Researcher: The target is a bacterial methyltransferase, with this sequence: MIELDSAALAVVARLAAFGQENDARMDDRSRKMLNLEPPTAELLYLLVTGARRRRVLEIGTSNGYSAVWLAHALRETDGQPLVTVEYSPDKAGQARANLRAASLQDWAQVIEGDATQVCAAVTGPFDCVFFDADRVSAPQQLAHLLPKLTADALLVADNALSHPDEIAGYLAAVDATRQFDTTIVPVGKGLHIARRRRVA

The starting nanobody is: QWQLVESGGGLVQAGGSLRLSCTASGFTFSIYVMGWYRQTAGNEREWVAFIKPNGNTFYADSVKGRFTISRDNAKNTVYLQMNSLKPEDTAVYYCAAFRLSSGKLTSYWGQGTPVTVSS

The two are predicted to dock like this:
């Protein structure tokens, strides 16, 4: 069992329940939160802490569910604040409020805007990237990010099993670099994990 | 008041070429990333190319080798040279300018210029 601070635990529990209720009611995908399944968020937390990640970029903030997990993990590793990108001003506002409620506002920076523009503009390096938004755009985002990754970078992408057509371009783009060992973990909706091999 | 004005769009035969231009005003052009997106009816805008202030260029796989982005900071102008055009390149092409500073993304968009590639 992962021991989160009580404030963070309360927030992630509330956001998990809200996300399930909201997404069951909404027909419009843009109004859905599309949060990670809780076991997937736990695995993501353990990947960040276990691999001692310190410079994390998240693409797809939504209402901040995974951002709370990642920000908490980055505080544990004594890293830099999470950089997380959300297109929707409303969801970005919810994410900032939820990070504050978790007492993690100093461990995350929510950037509102187009994720491909943010990926092109951000200054690296990043030792971990979490792709959790538009999977069709992820290959383009990876292309911008690749020169900004550390030699031991970890790339993580959700929905590897539930949305195979949408993620196929991203998986092919990672393989085409010839730089990563990859696997798909059958947790939640499937989590694709890529670790950059050291240059020999 | 900032402004991005595209020009150079039109009708062209497959295999042909077009050069798009985008002239900027009302912001410091030389410190912005400049770029092109395109959009077909009923679809989201698709990234085409970026050029950074330092001159580094980035291209979508679908246009690599056929399209060239360039900038002239003295003229506040970004260009897209489109060669070996295909019917699939038919779209409205949008100029974009963006800069990330202090955790805030500033983005400007042009009105778009239509490009039609006929077979």

Modeller: Every structure and binding outcome here is a computed prediction, not a measurement.

Researcher: Numbering sequentially along each chain, the first trial changes the binder's phenylalanine 98 to leucine. Is that predicted to be a stronger or weaker binder than the start?

Modeller: Far weaker. Phe98, in CDR3, lies against Gln117, Ala120 and Ala121 on a target helix. The leucine variant has no reliable predicted placement, so its contacts are unknown. Leucine keeps the hydrophobic character but probably covers less of the helix than the flat ring.

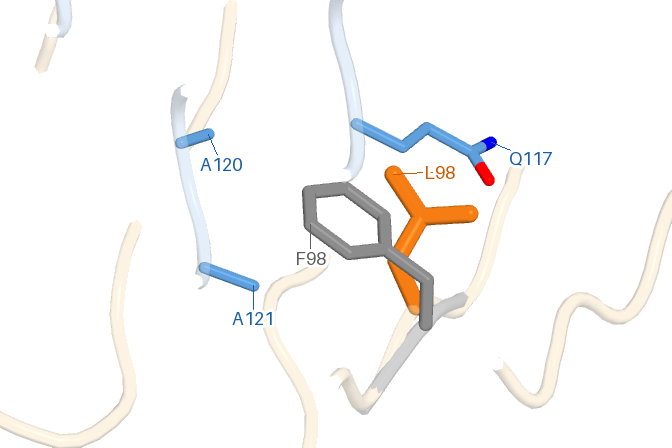
Phenylalanine 98 to leucine, with the old side chain gray, the new one orange, and the target's Gln117, Ala120 and Ala121 blue. These views use one predicted model apiece and draw its polar contacts as dashes; the text goes by what most predictions agree on, which may be fewer bonds.

Researcher: Give me a call on glycine 103 to methionine: keep, cut, or indifferent?

Modeller: Keep; predicted binding improves greatly, and this becomes the current lead. Gly103, in CDR3, only grazes the target's Gln109 and Ile111. Met103 settles against both and reaches Val83, all on target strands. Its long, flexible side chain seems to cover a largely nonpolar patch that glycine leaves open.

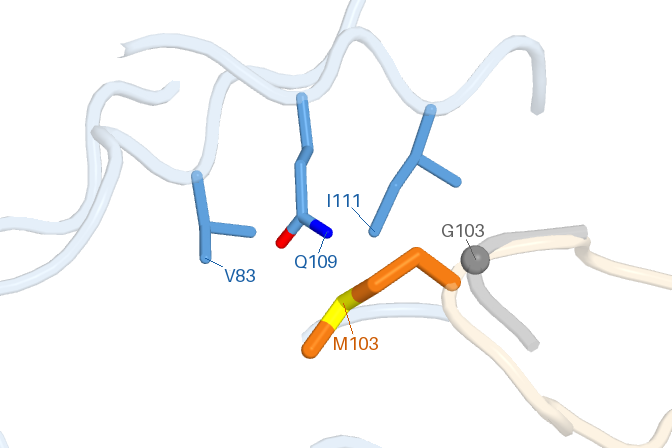
Glycine 103 to methionine, beside the target's Val83, Gln109 and Ile111.

Researcher: Does leucine 105 to glutamine help or hurt?

Modeller: It hurts predicted binding badly. Leu105, in CDR3, nestles against the target's Gly113, Gln117 and Val118, where a loop meets the helix. The variant cannot be placed with confidence. A polar amide is probably costly to bury where leucine's hydrocarbon sits.

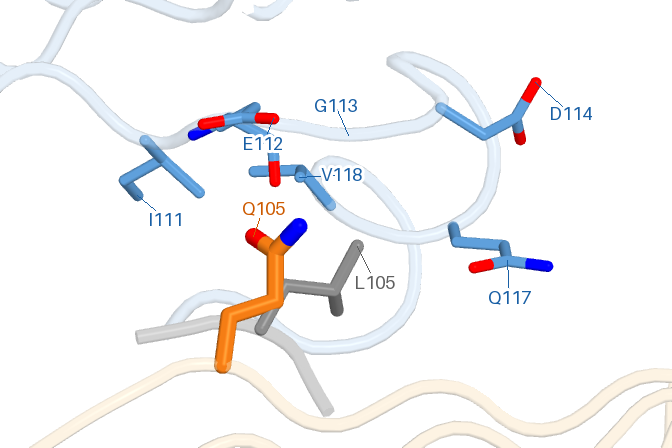
Leucine 105 to glutamine, near target residues including Gly113, Gln117 and Val118.

Researcher: How does binding shift, if at all, with methionine 103 to asparagine?

Modeller: It shifts sharply downward in the prediction, so Met103 stays. No dependable structure emerges for the variant, but asparagine is shorter and more polar, and likely cannot replace methionine across the target's Val83, Gln109 and Ile111.

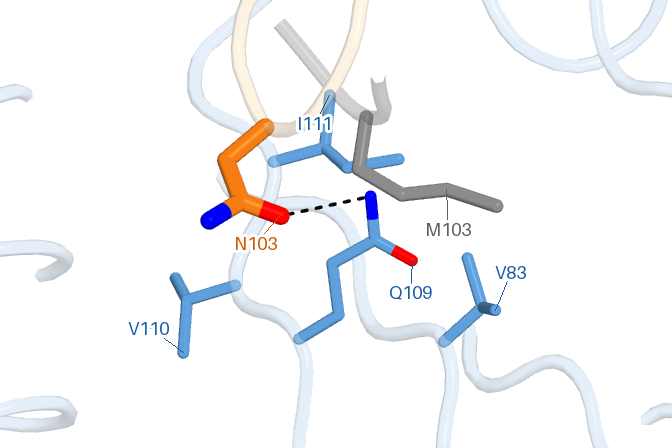
Methionine 103 to asparagine, with the target's Val83, Gln109, Val110 and Ile111.

Researcher: Is the serine 107 to glycine variant stronger or weaker than the current lead?

Modeller: Much weaker, as modelled. Ser107, in CDR3, hydrogen-bonds to the target's Gln117, and glycine has no hydroxyl to offer. The variant's position on the target is uncertain, so the cause could be the missing bond, a looser loop, or both.

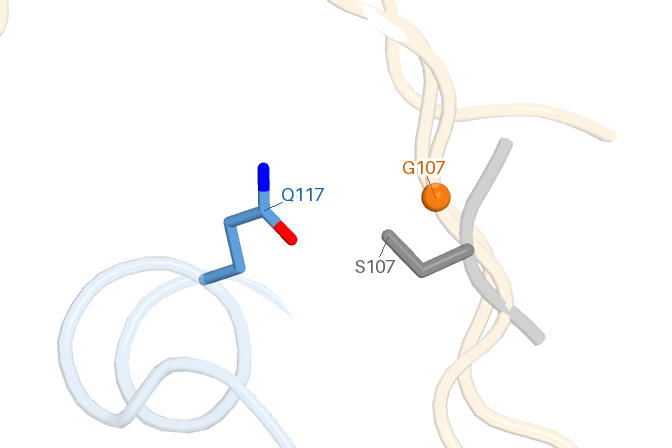
Serine 107 to glycine, next to the target's Gln117.

Researcher: Keep, cut, or indifferent on phenylalanine 98 to serine?

Modeller: Cut; computed binding worsens severely, and no trustworthy arrangement of the complex results. A small polar side chain presumably leaves bare the stretch of target helix, at Gln117, Ala120 and Ala121, that the ring covers.

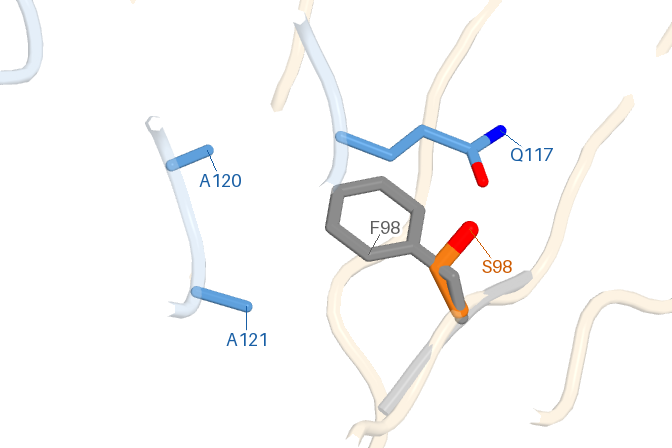
Phenylalanine 98 to serine, facing the target's Gln117, Ala120 and Ala121.

Researcher: Does leucine 100 to glycine help or hurt?

Modeller: It hurts a great deal, by prediction. Leu100, in CDR3, spans the target's Ile111 on a strand, Ala121 on the helix and Val122 just beyond. The variant has no clear placement, but removing the side chain would give up contact with that hydrophobic cluster.

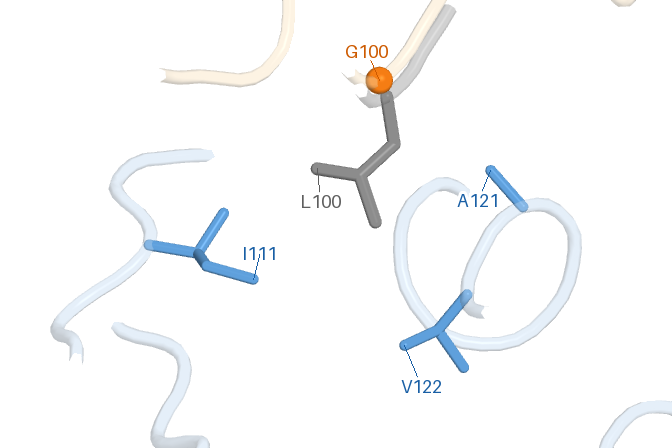
Leucine 100 to glycine, with the target's Ile111, Ala121 and Val122.

Researcher: Can you tell me how binding shifts, if at all, with phenylalanine 98 to asparagine?

Modeller: Predicted binding shifts steeply downward, so the current lead keeps Phe98. Where the variant would sit is unresolved. The target's Ala120 and Ala121 present only methyl groups as side chains, which suit a nonpolar ring but give an amide nothing to hydrogen-bond with. Asparagine is probably both too small and too polar here.

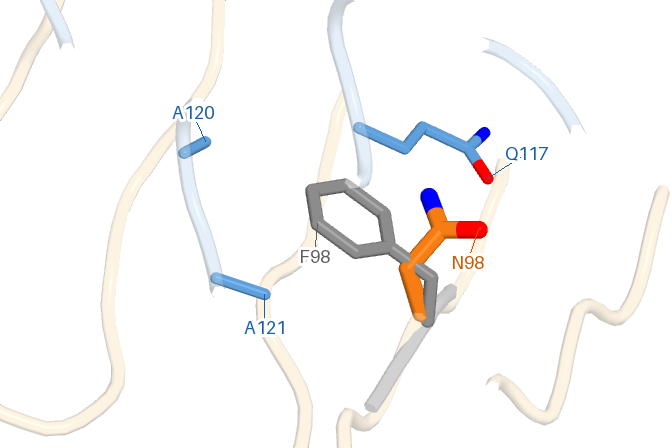
Phenylalanine 98 to asparagine, beside the target's Gln117, Ala120 and Ala121.

Researcher: Is the phenylalanine 58 to asparagine variant a stronger or weaker binder than the current lead?

Modeller: Neither; it is predicted to be about on par, and the current lead stands. Phe58, in CDR2, rests on His144 in a target helix, and Asn58 does too. Elsewhere, the binder's Lys52 loses its hydrogen bond to the backbone of the target's Ala120. Neither that bond nor the ring at 58 appears essential.

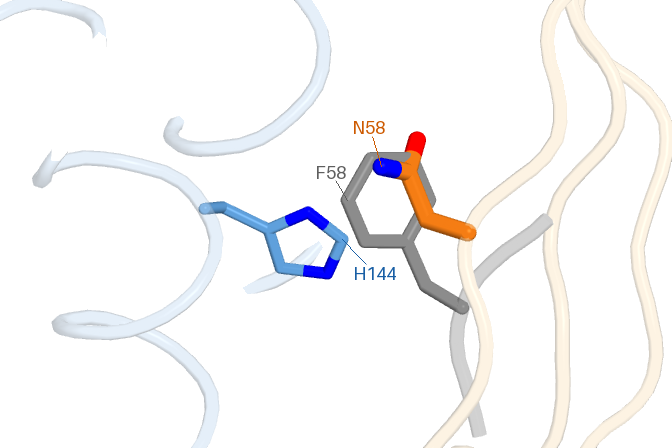
Phenylalanine 58 to asparagine, next to the target's His144.

Researcher: What is your call on phenylalanine 58 to leucine: keep, cut, or indifferent?

Modeller: Keep; modelled binding improves, and Leu58 joins Met103 in the current lead. Leucine leans on the target's His144 just as phenylalanine does, and the binder's Lys52 again gives up its hydrogen bond to the backbone of the target's Ala120. The contacts alone don't explain the gain. A smaller side chain that is still nonpolar may simply fit more comfortably against the histidine.

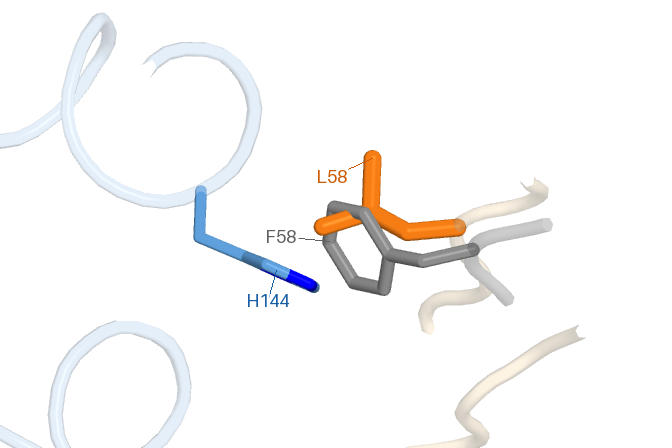
Phenylalanine 58 to leucine, with the target's His144.

Researcher: Does leucine 100 to isoleucine help or hurt?

Modeller: It hurts predicted binding heavily, so Leu100 stays against the target's Ile111, Ala121 and Val122. There is no reliable picture of the variant's contacts. The two side chains are the same size and similarly hydrophobic, which points to shape. Isoleucine branches right next to the backbone, and that could alter the loop or keep the side chain from reaching all three partners.

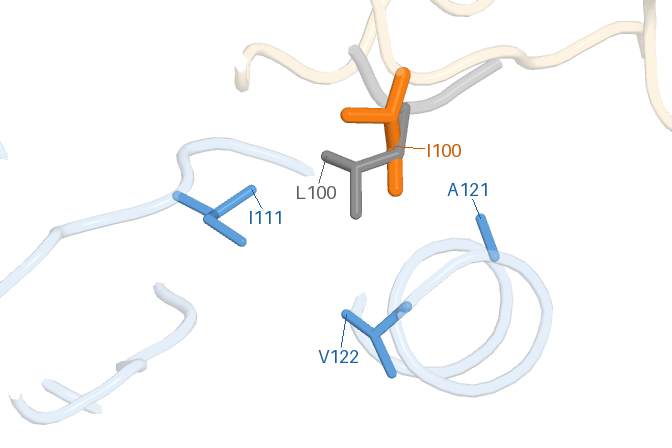
Leucine 100 to isoleucine, near the target's Ile111, Ala121 and Val122.

Researcher: Which way, if any, does binding shift with alanine 96 to glutamine?

Modeller: Far downward, as computed, and the mutation is dropped. Ala96, at the base of CDR3, just brushes the target's Gln117. A glutamine could in principle hydrogen-bond to that residue, but the variant yields no convincing complex. There may be no room for a longer side chain, since the binder's Phe50, Phe98, Leu105 and Ser107 already gather around Gln117.

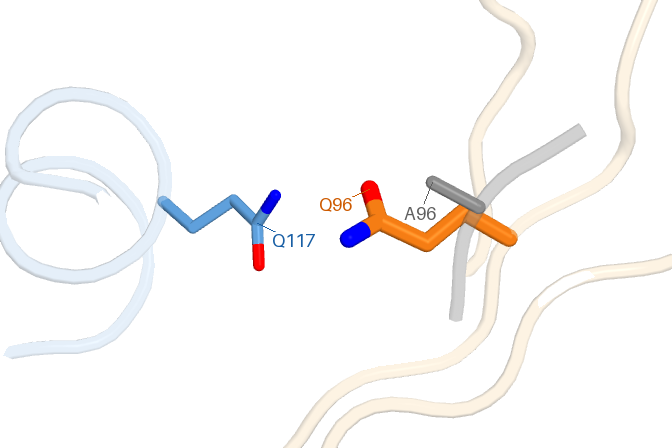
Alanine 96 to glutamine, beside the target's Gln117.

Researcher: Does valine 33 to tyrosine give a stronger or weaker binder than the current lead?

Modeller: A far stronger one, by prediction, and Tyr33 is carried forward with Leu58 and Met103. Val33, in CDR1, makes no consistent contact with the target. Tyr33 lies against the target's Ala120 and Ala121 and hydrogen-bonds to the backbone of Ala120. Tyrosine seems well suited to this end of the helix, with a ring to cover the alanines and a hydroxyl that can pair with the backbone. The binder's Lys52 also no longer sits close to the target's Lys148, which may ease repulsion between the two positive charges.

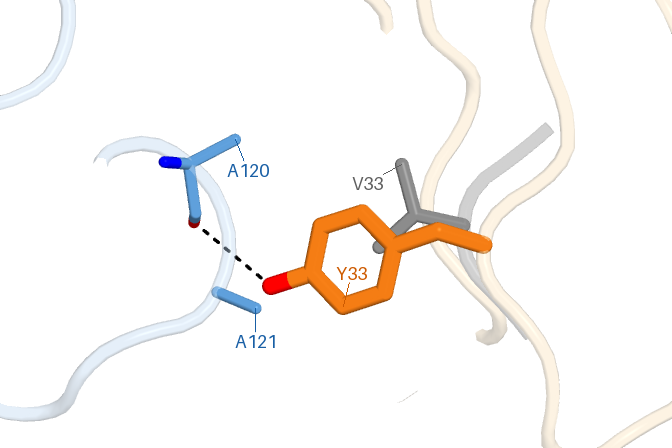
Valine 33 to tyrosine, with the target's Ala120 and Ala121.

Researcher: Keep, cut, or indifferent on leucine 58 to asparagine?

Modeller: Cut; predicted binding worsens, and Leu58 remains. Both side chains touch the target's His144, so the contacts offer no clear reason, though leucine may present the better nonpolar surface. The result agrees with the earlier trials at this position, where asparagine roughly matches phenylalanine and leucine beats it. Whether asparagine looks harmless depends on what it replaces.

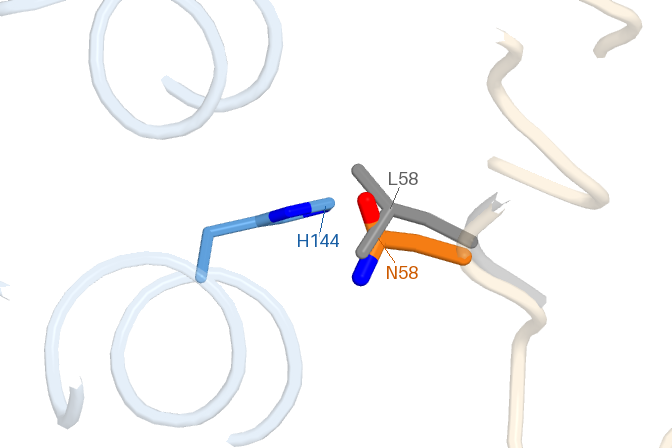
Leucine 58 to asparagine, facing the target's His144.

Researcher: Does phenylalanine 98 to valine help or hurt?

Modeller: It hurts modelled binding severely, and the current lead is unchanged. The variant's placement is too uncertain to show contacts. Valine is nonpolar but short, and probably cannot stretch across the target's Gln117, Ala120 and Ala121 as the ring does. With leucine, serine and asparagine also faring far worse, hydrophobicity alone seems insufficient here.

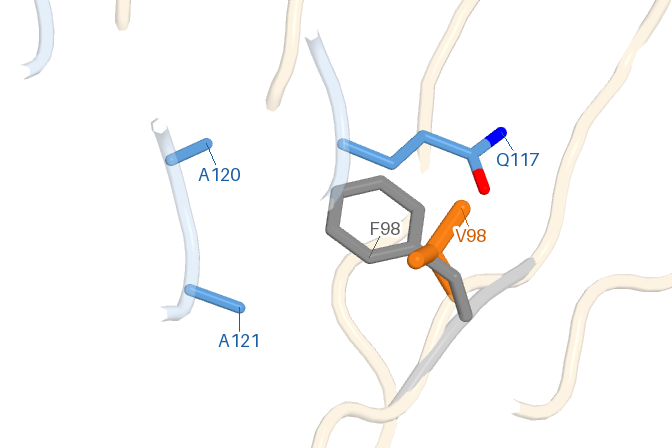
Phenylalanine 98 to valine, with the target's Gln117, Ala120 and Ala121.

Researcher: Which design ranks highest overall?

Modeller: The one combining valine 33 to tyrosine, phenylalanine 58 to leucine and glycine 103 to methionine. It is predicted to bind far better than the start, and its interface is modelled with confidence. Its sequence is: QWQLVESGGGLVQAGGSLRLSCTASGFTFSIYYMGWYRQTAGNEREWVAFIKPNGNTLYADSVKGRFTISRDNAKNTVYLQMNSLKPEDTAVYYCAAFRLSSMKLTSYWGQGTPVTVSS

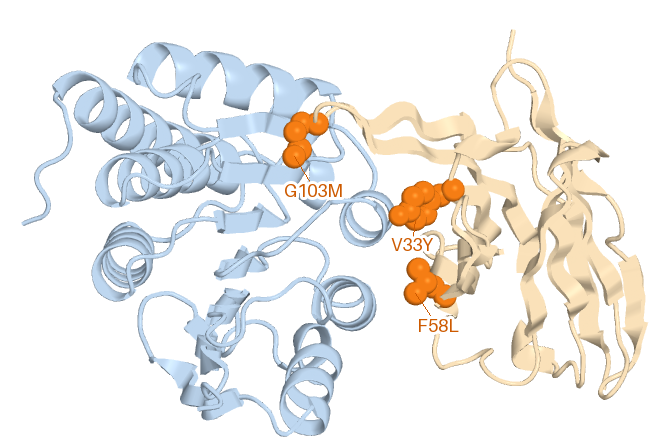
The whole final complex, with the target pale blue, the binder pale orange, and the changed side chains Tyr33, Leu58 and Met103 as orange spheres.

Researcher: What does this target want from a binder?

Modeller: The predictions favor close, mostly nonpolar cover of the target helix from Thr116 to Ala121 and the strands beside it. In the binder's CDR3, that means the ring of Phe98 on the helix, leucines at 100 and 105, and a long hydrophobic side chain such as methionine at 103. Tyrosine at 33 adds both packing and a backbone hydrogen bond, and leucine does best of the three residues tried at 58, against the target's His144.

Among the polar contacts, the predictions favor keeping the binder's Ser107 paired with the target's Gln117. The binder's Tyr37 also hydrogen-bonds to the target's Asp114, while its Trp47 and Phe50 both rest on the target's Thr116 and His144, though no trial tests those three positions.

The changes to avoid, by these predictions, are a smaller side chain at 98, polar amides at 96, 103 or 105, and glycine at 100 or 107. Shape appears to matter along with hydrophobicity, since even isoleucine is a poor substitute for leucine at 100.